The binder covered a patch of the DUF1801 domain-containing protein from Cryobacterium, where strands bearing aromatic and charged side chains met an acidic loop, a loop rich in small residues, and the end of the chain.

Target sequence: MHLTSTLTSAPTEFHVDAPAIATVAAAAAAKPTTIAEYVAVPAEPLATVVGLLRDKFDLALPETSTELWHGHPVWLDDDLPVAGFKAYPTFVTVLFWRGQAITDDSGKLNASGSAEMSEYKLKSVDDFDSDLFDVWLQQVRELEAA

Starting design, a 68-residue minibinder: MKKLTEEEYLALAELLYEVVIGPSYEDFEEVSPEGYALEKYLLEKFSLKQRRRIQRIAYRMYKRSQEQ

The two are predicted to dock like this:
């Protein structure tokens, strides 16, 4: 008997001998419980994007703590969410909880459906402008210090 | 600016939790029309310091609900 949780072909690793069946079952059970585990899940091109976002937020927001909310990374300042991201199959959404107070000359931040938040969606590393994120995150720090 | 009692902070935080934070939790990106109206009201009527305190209480209610 052979079960797949999918994925994977082919020829490719599936029909497979008993050891491979056990390996597939174990992999299917893992859900990320840390940000390190979370950023390891996406496939390229998003794997690089989420790694860059985690590193940028850790560097720019040194006085925050981190948690997974709904299984997605959030940076918190004194229990208030400040920034986070959610990886979808084909893009990553970045959220800033006070993002409508950020001055954004690029036009890339969009108001979310809330009165205070903004969002930005990335499909690849080409959408990650490190200097632009530094400009946004400096304002995030200023908003939290105010 | 209106001063708020501890009871008033808790009541506003409970409302924010019930109308905005709880319902929108599964999708950070969406808030109901009622939730949006409440957020706008808080922005218009209270100082940043008051709003941040209300929000902090409400997000702590959310965190406790996750801990069982």
């Amino acid at each position: 008997m052979h079960l797949t949780s999918t994925l994977t072909s082919a020829p490719t690793e599936f029909h497979v001998d008993a050891p491979a069946i056990a390996t597939v079952a174990a992999a299917a059970a893992a859900k990320p419980t840390t940000i390190a585990e979370y950023v390891a899940v996406p496939a390229e091109p998003l794997a690089t994007v989420v790694g860059l976002l985690r590193d940028k937020f850790d560097l720019a927001l040194p006085e925050t703590s981190t948690e997974l909310w709904h299984g997605h990374p959030v940076w918190l300042d004194d229990d208030l969410p400040v920034a986070g991201f959610k990886a979808y199959p084909t893009f990553v959404t970045v959220l800033f909880w006070r993002g409508q107070a950020i001055t954004d000359d690029s036009g890339k931040l969009n108001a979310s459906g809330s009165a205070e938040m903004s969002e930005y969606k990335l499909k690849s590393v080409d959408d990650f402008d490190s200097d632009l994120f530094d400009v946004w995150l400096q304002q995030v720090r200023e908003l939290e210090a105010a | 600016m209106k001063k708020l009692t501890e009871e008033e902070y808790l009541a506003l935080a409970e409302l924010l939790y019930e109308v905005v934070i709880g319902p929108s939790y599964e999708d950070f990106e969406e808030v109901s029309p009622e939730g949006y109206a409440l957020e706008k009201y808080l922005l218009e009527k209270f100082s940043l310091k008051q709003r941040r305190r209300i929000q902090r209480i409400a997000y702590r209610m959310y965190k406790r609900s996750q801990e069982q």

All the structures and outcomes here came from a structure prediction model, and none was checked by experiment. Each mutant was made from the best design so far and compared with it.

## Mutant 1: E29D

We begin in the binder's loop, where E29D shortened a glutamate that hydrogen-bonded to target T93 and formed a salt bridge with target K121. The mutation was predicted to be harmless, with no gain, and was not kept. Aspartate gave up those bonds and touched target L95, which suggests that the salt bridge was dispensable.

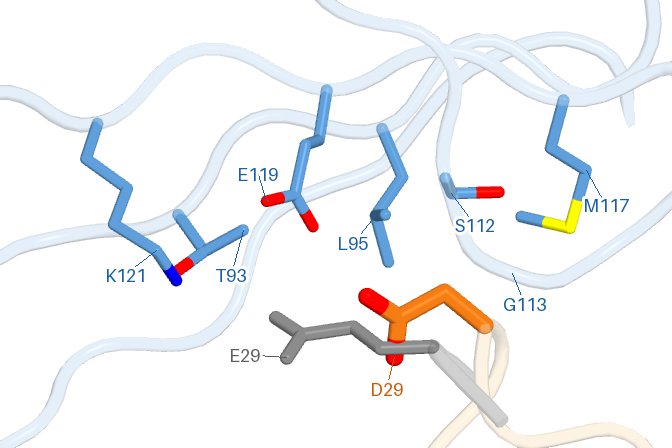
E29D near target T93, L95 and K121, with the old side chain gray, the new one orange and target residues blue. Only one of the repeated predictions is pictured each time, with dashes for its possible hydrogen bonds; the text goes by what most predictions agree on, which may be fewer bonds.

## Mutant 2: E39W

In the binder's second helix, E39W replaced a glutamate that lay against target A115 and hydrogen-bonded to its backbone. The result was a large predicted loss. The binder could no longer be placed with confidence, perhaps because tryptophan is bulky and cannot accept that hydrogen bond.

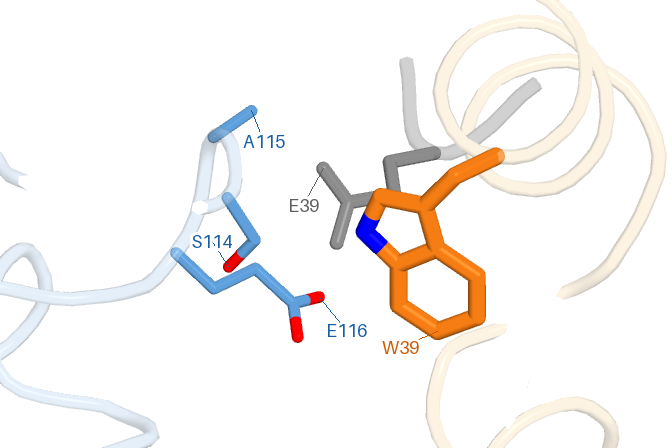
E39W beside target S114, A115 and E116.

## Mutant 3: Q55M

Moving to the third helix, Q55M put methionine where glutamine had hydrogen-bonded to target E116. This was expected to reduce affinity. Methionine only grazed target L80 and E116, so a polar bond was apparently traded for very little packing.

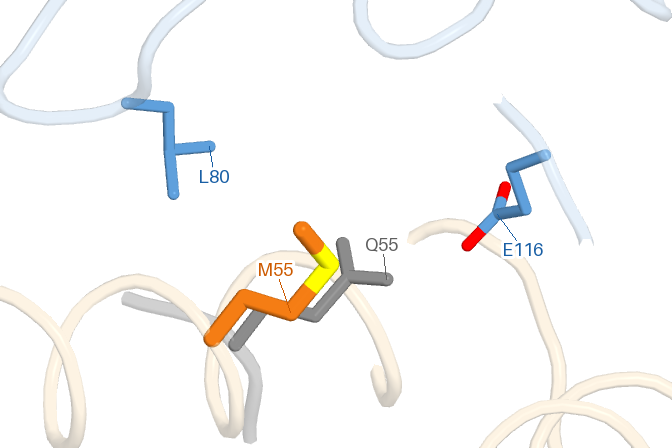
Q55M with target L80 and E116.

## Mutant 4: Y36H

Y36H changed a second-helix tyrosine that rested on target S114 and A115. It was predicted to be harmful. Histidine instead contacted target G113 and bonded to its backbone, while binder E29 lost its own bond there. The larger ring probably covered this loop better.

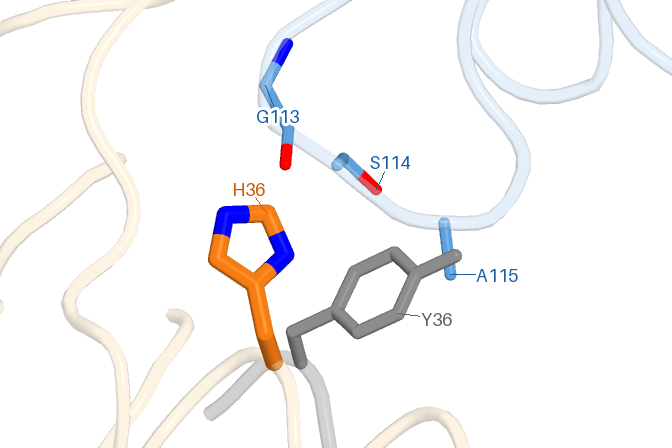
Y36H alongside target G113, S114 and A115.

## Mutant 5: R52Y

R52Y replaced a third-helix arginine that leaned on target L80 and E144, formed a salt bridge with the latter, and sat near the like charge of target R98. A predicted loss followed. Tyrosine touched target L80 and R98 and bonded to the backbone of target L143. Losing contact with E144 may have outweighed these additions.

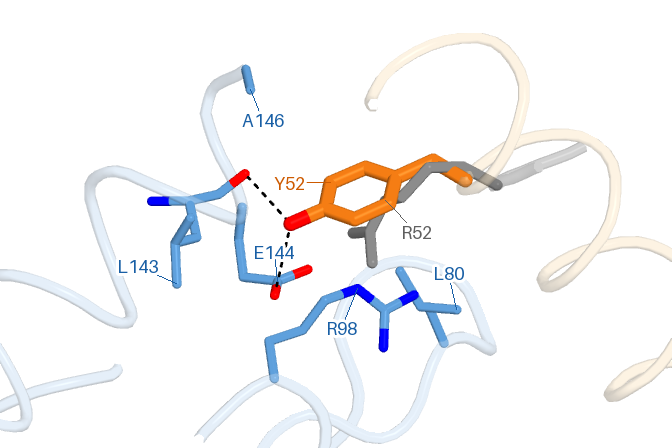
R52Y among target L80, R98, L143 and E144.

## Mutant 6: L43F

Back in the second helix, L43F enlarged a leucine that touched target E116. The mutation was predicted to be damaging, so the starting design still stood. Phenylalanine found no new partner, and binder K40 lost contact with target A115. The ring may have nudged the helix, though the contacts offered little explanation.

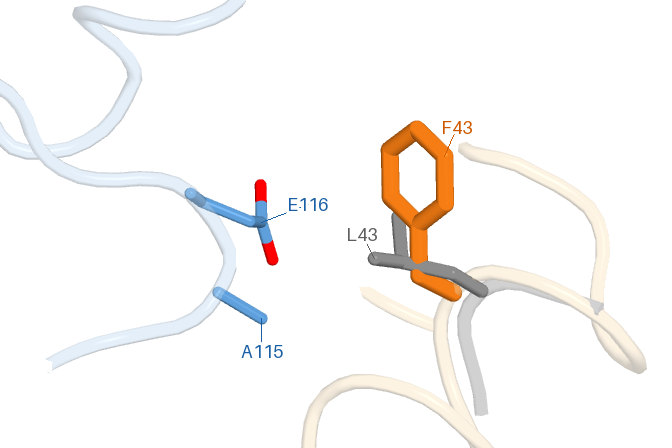
L43F next to target A115 and E116.

## Mutant 7: F28D

F28D put a charge in the binder's loop, where phenylalanine had nestled among target W69, H70, L95 and W97. This was predicted to be advantageous, and the mutant became the best design so far. Aspartate left those contacts for a salt bridge with target K86. Although the patch looked suited to an aromatic ring, pairing with its lysine seemed to be worth more.

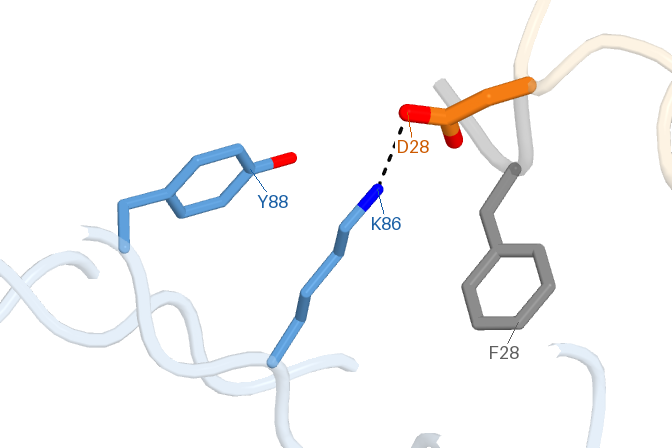
F28D with target K86 and Y88, the old binder laid onto the new pose.

## Mutant 8: R60L

With F28D in place, R60L removed a third-helix arginine that formed salt bridges with target D78 and D79. Affinity was expected to fall sharply. Leucine found no lasting contact and the binder shifted, bringing its Y62 and Q66 against target H70. The arginine had probably anchored the helix to the acidic loop.

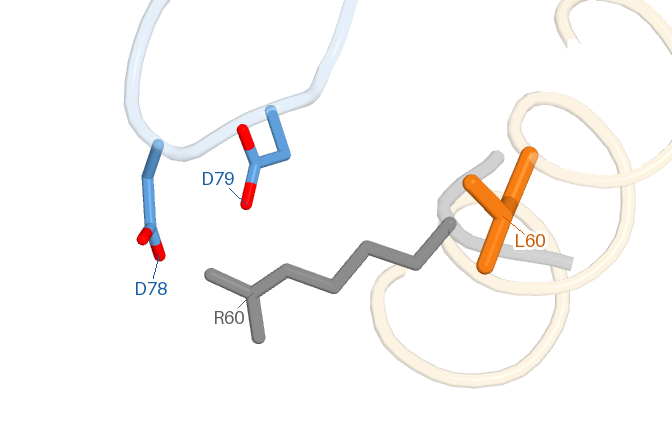
R60L near target D78 and D79.

## Mutant 9: E39D

E39D kept the charge but shortened the binder glutamate that reached the backbone of target A115. It was predicted to be very harmful. Aspartate retained that hydrogen bond and added one to target S114, but sat close to the negative charge of target E116. Repulsion and shorter reach could both have contributed.

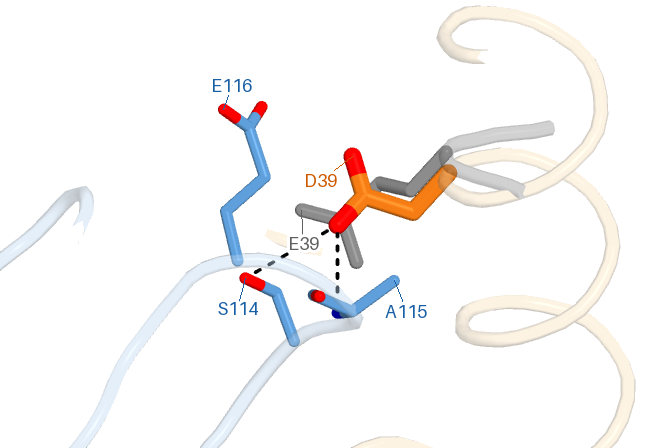
E39D with target S114, A115 and E116.

## Mutant 10: D28L

D28L put a hydrophobic side chain in the binder's loop, replacing the aspartate paired with target K86. The predicted loss was large. Leucine settled on target S114, and the binder moved, with its V31 losing contact there. The salt bridge may have helped hold the loop in position.

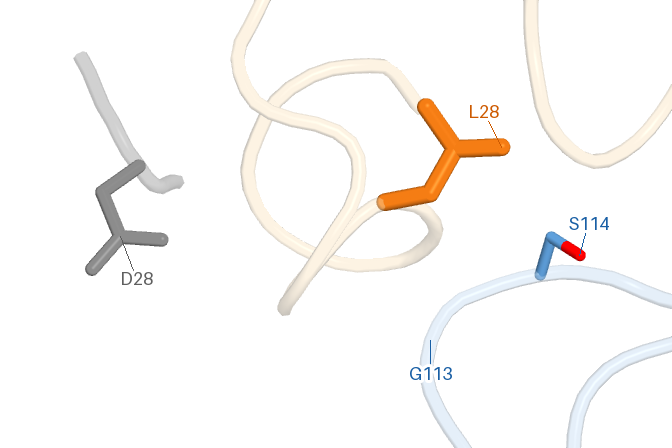
D28L with target G113 and S114, the old binder overlaid on the new pose.

## Mutant 11: D28Y

At the same position, D28Y exchanged the partner of target K86 for an aromatic ring. This was predicted to be damaging, though less so than leucine. Tyrosine lay against target L95 and W97, as phenylalanine once had. Again, packing appeared to be a poor substitute for the charge pair.

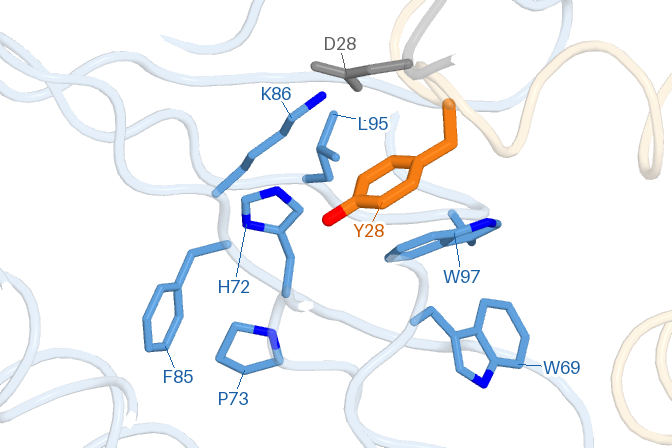
D28Y with target K86, L95 and W97, the old binder laid onto the new pose.

## Mutant 12: Q55M

Q55M came up again, now in the design carrying F28D, where the glutamine hydrogen-bonded to target R98 as well as E116. Here it was expected to reduce affinity greatly. Methionine merely brushed those residues and target L80. An amide can both donate and accept hydrogen bonds, and its fuller use here may explain the greater cost.

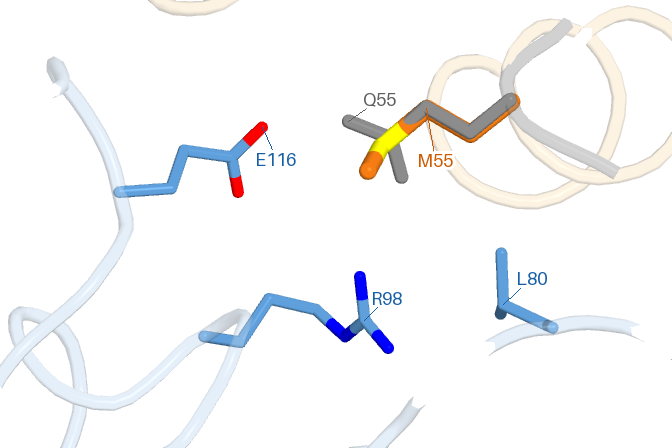
Q55M among target L80, R98 and E116.

## Mutant 13: R52K

R52K swapped one positive side chain for another. By now the arginine formed salt bridges with target D77 and E144, bonded to the latter's backbone, and touched target L80. The mutation was predicted to be helpful and joined F28D in the best design so far.

Lysine lost the salt bridges but stayed against L80 and E144, hydrogen-bonding to the backbone of target L143, E144 and A146. Its compact charged tip probably suited the carbonyls exposed where the target's helix ended. In the binder's loop, E26 also gained a salt bridge with target K86.

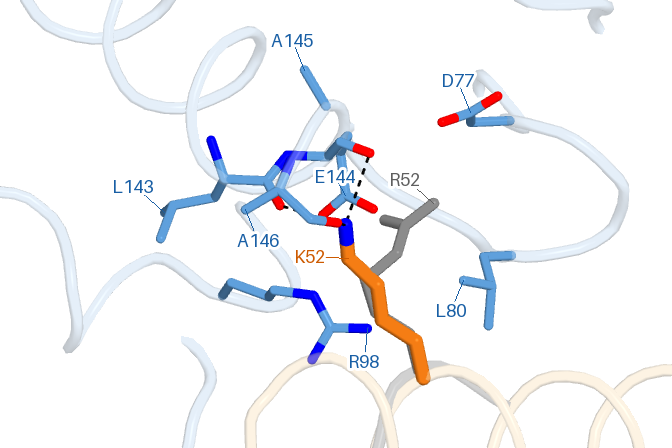
R52K with target D77, L80, L143, E144 and A146.

## Mutant 14: K63I

Farther along the third helix, K63I replaced a lysine that formed salt bridges with target E67 and D79. It brought a large predicted loss. Isoleucine touched target W69, and the binder's loop rearranged its contacts, with E26 parting from target K86. A hydrophobic contact apparently could not make up for the lost charge pairing.

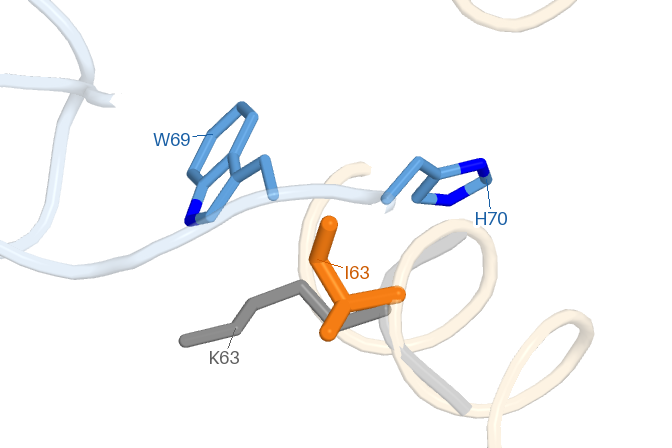
K63I with target W69 and H70, the old binder overlaid on the new pose.

## Mutant 15: E39Q

E39Q kept the length but removed the charge of the binder glutamate bonded to the backbone of target A115. It was predicted to be harmful. Glutamine preserved the bond but rested on target S114, and binder D28 lost its salt bridge with target K86. Taken with tryptophan and aspartate, this suggests that both shape and charge mattered here.

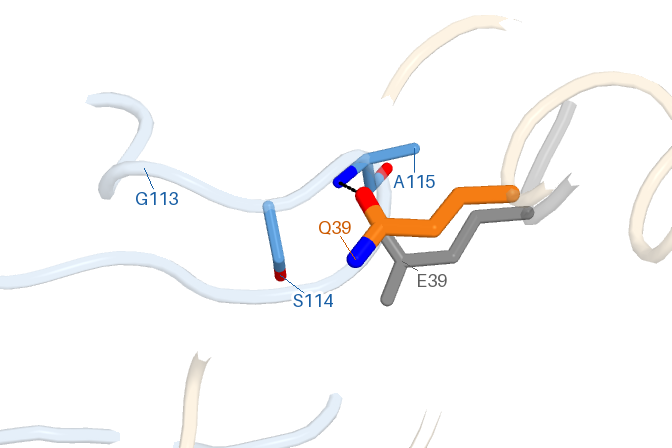
E39Q beside target G113, S114 and A115.

## Mutant 16: R56N

R56N replaced a third-helix arginine that lay along target D78 and L80, engaging D78 through a salt bridge and a bond to its backbone. The mutation was predicted to be severely damaging. Asparagine reached only L80, and binder R60 also lost its bridge to D78. A short, neutral side chain seemed unable to hold the acidic loop.

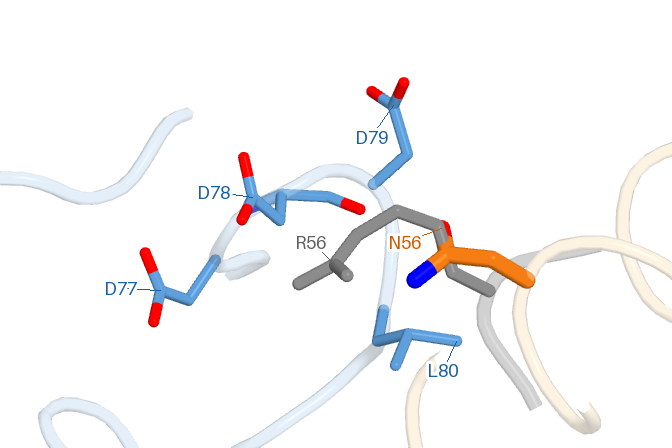
R56N near target D77, D78, D79 and L80.

## What the target favored

The best design overall carried F28D and R52K. It was a large predicted gain over the start, with a confidently modelled interface.

Final sequence: MKKLTEEEYLALAELLYEVVIGPSYEDDEEVSPEGYALEKYLLEKFSLKQRKRIQRIAYRMYKRSQEQ

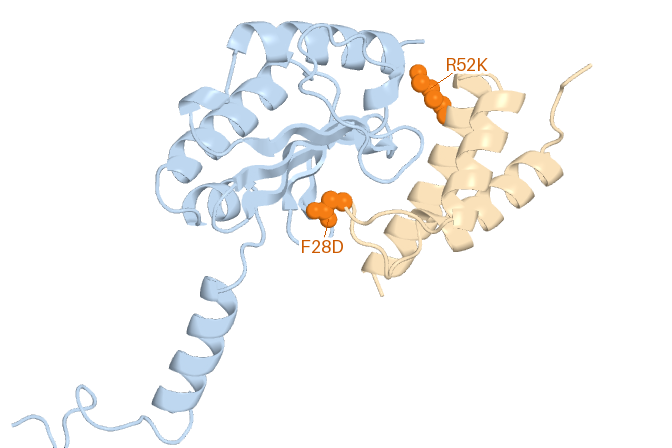
The final complex, with the target pale blue, the binder pale orange, and the side chains from F28D and R52K as orange spheres.

So what should you take to your own design? Along the binder's third helix, the predictions favored long, positive side chains at 56, 60 and 63, facing target D78, D79 and E67. They preferred lysine at binder position 52 for the backbone at the target's end, and glutamine at 55 between target R98 and E116. Binder Y59 and Y62 covered target W69, but were never varied.

Against the target loop around A115, the binder's second helix fared best with tyrosine at 36, glutamate at 39 and leucine at 43. In the binder's own loop, aspartate was favored at 28, where it finally paired with target K86 and hydrogen-bonded to target Y88, while 29 tolerated either acidic residue.

The predictions argued against removing positive charge opposite the acidic loop, trading polar bonds for hydrophobic side chains, or making even conservative changes to binder E39.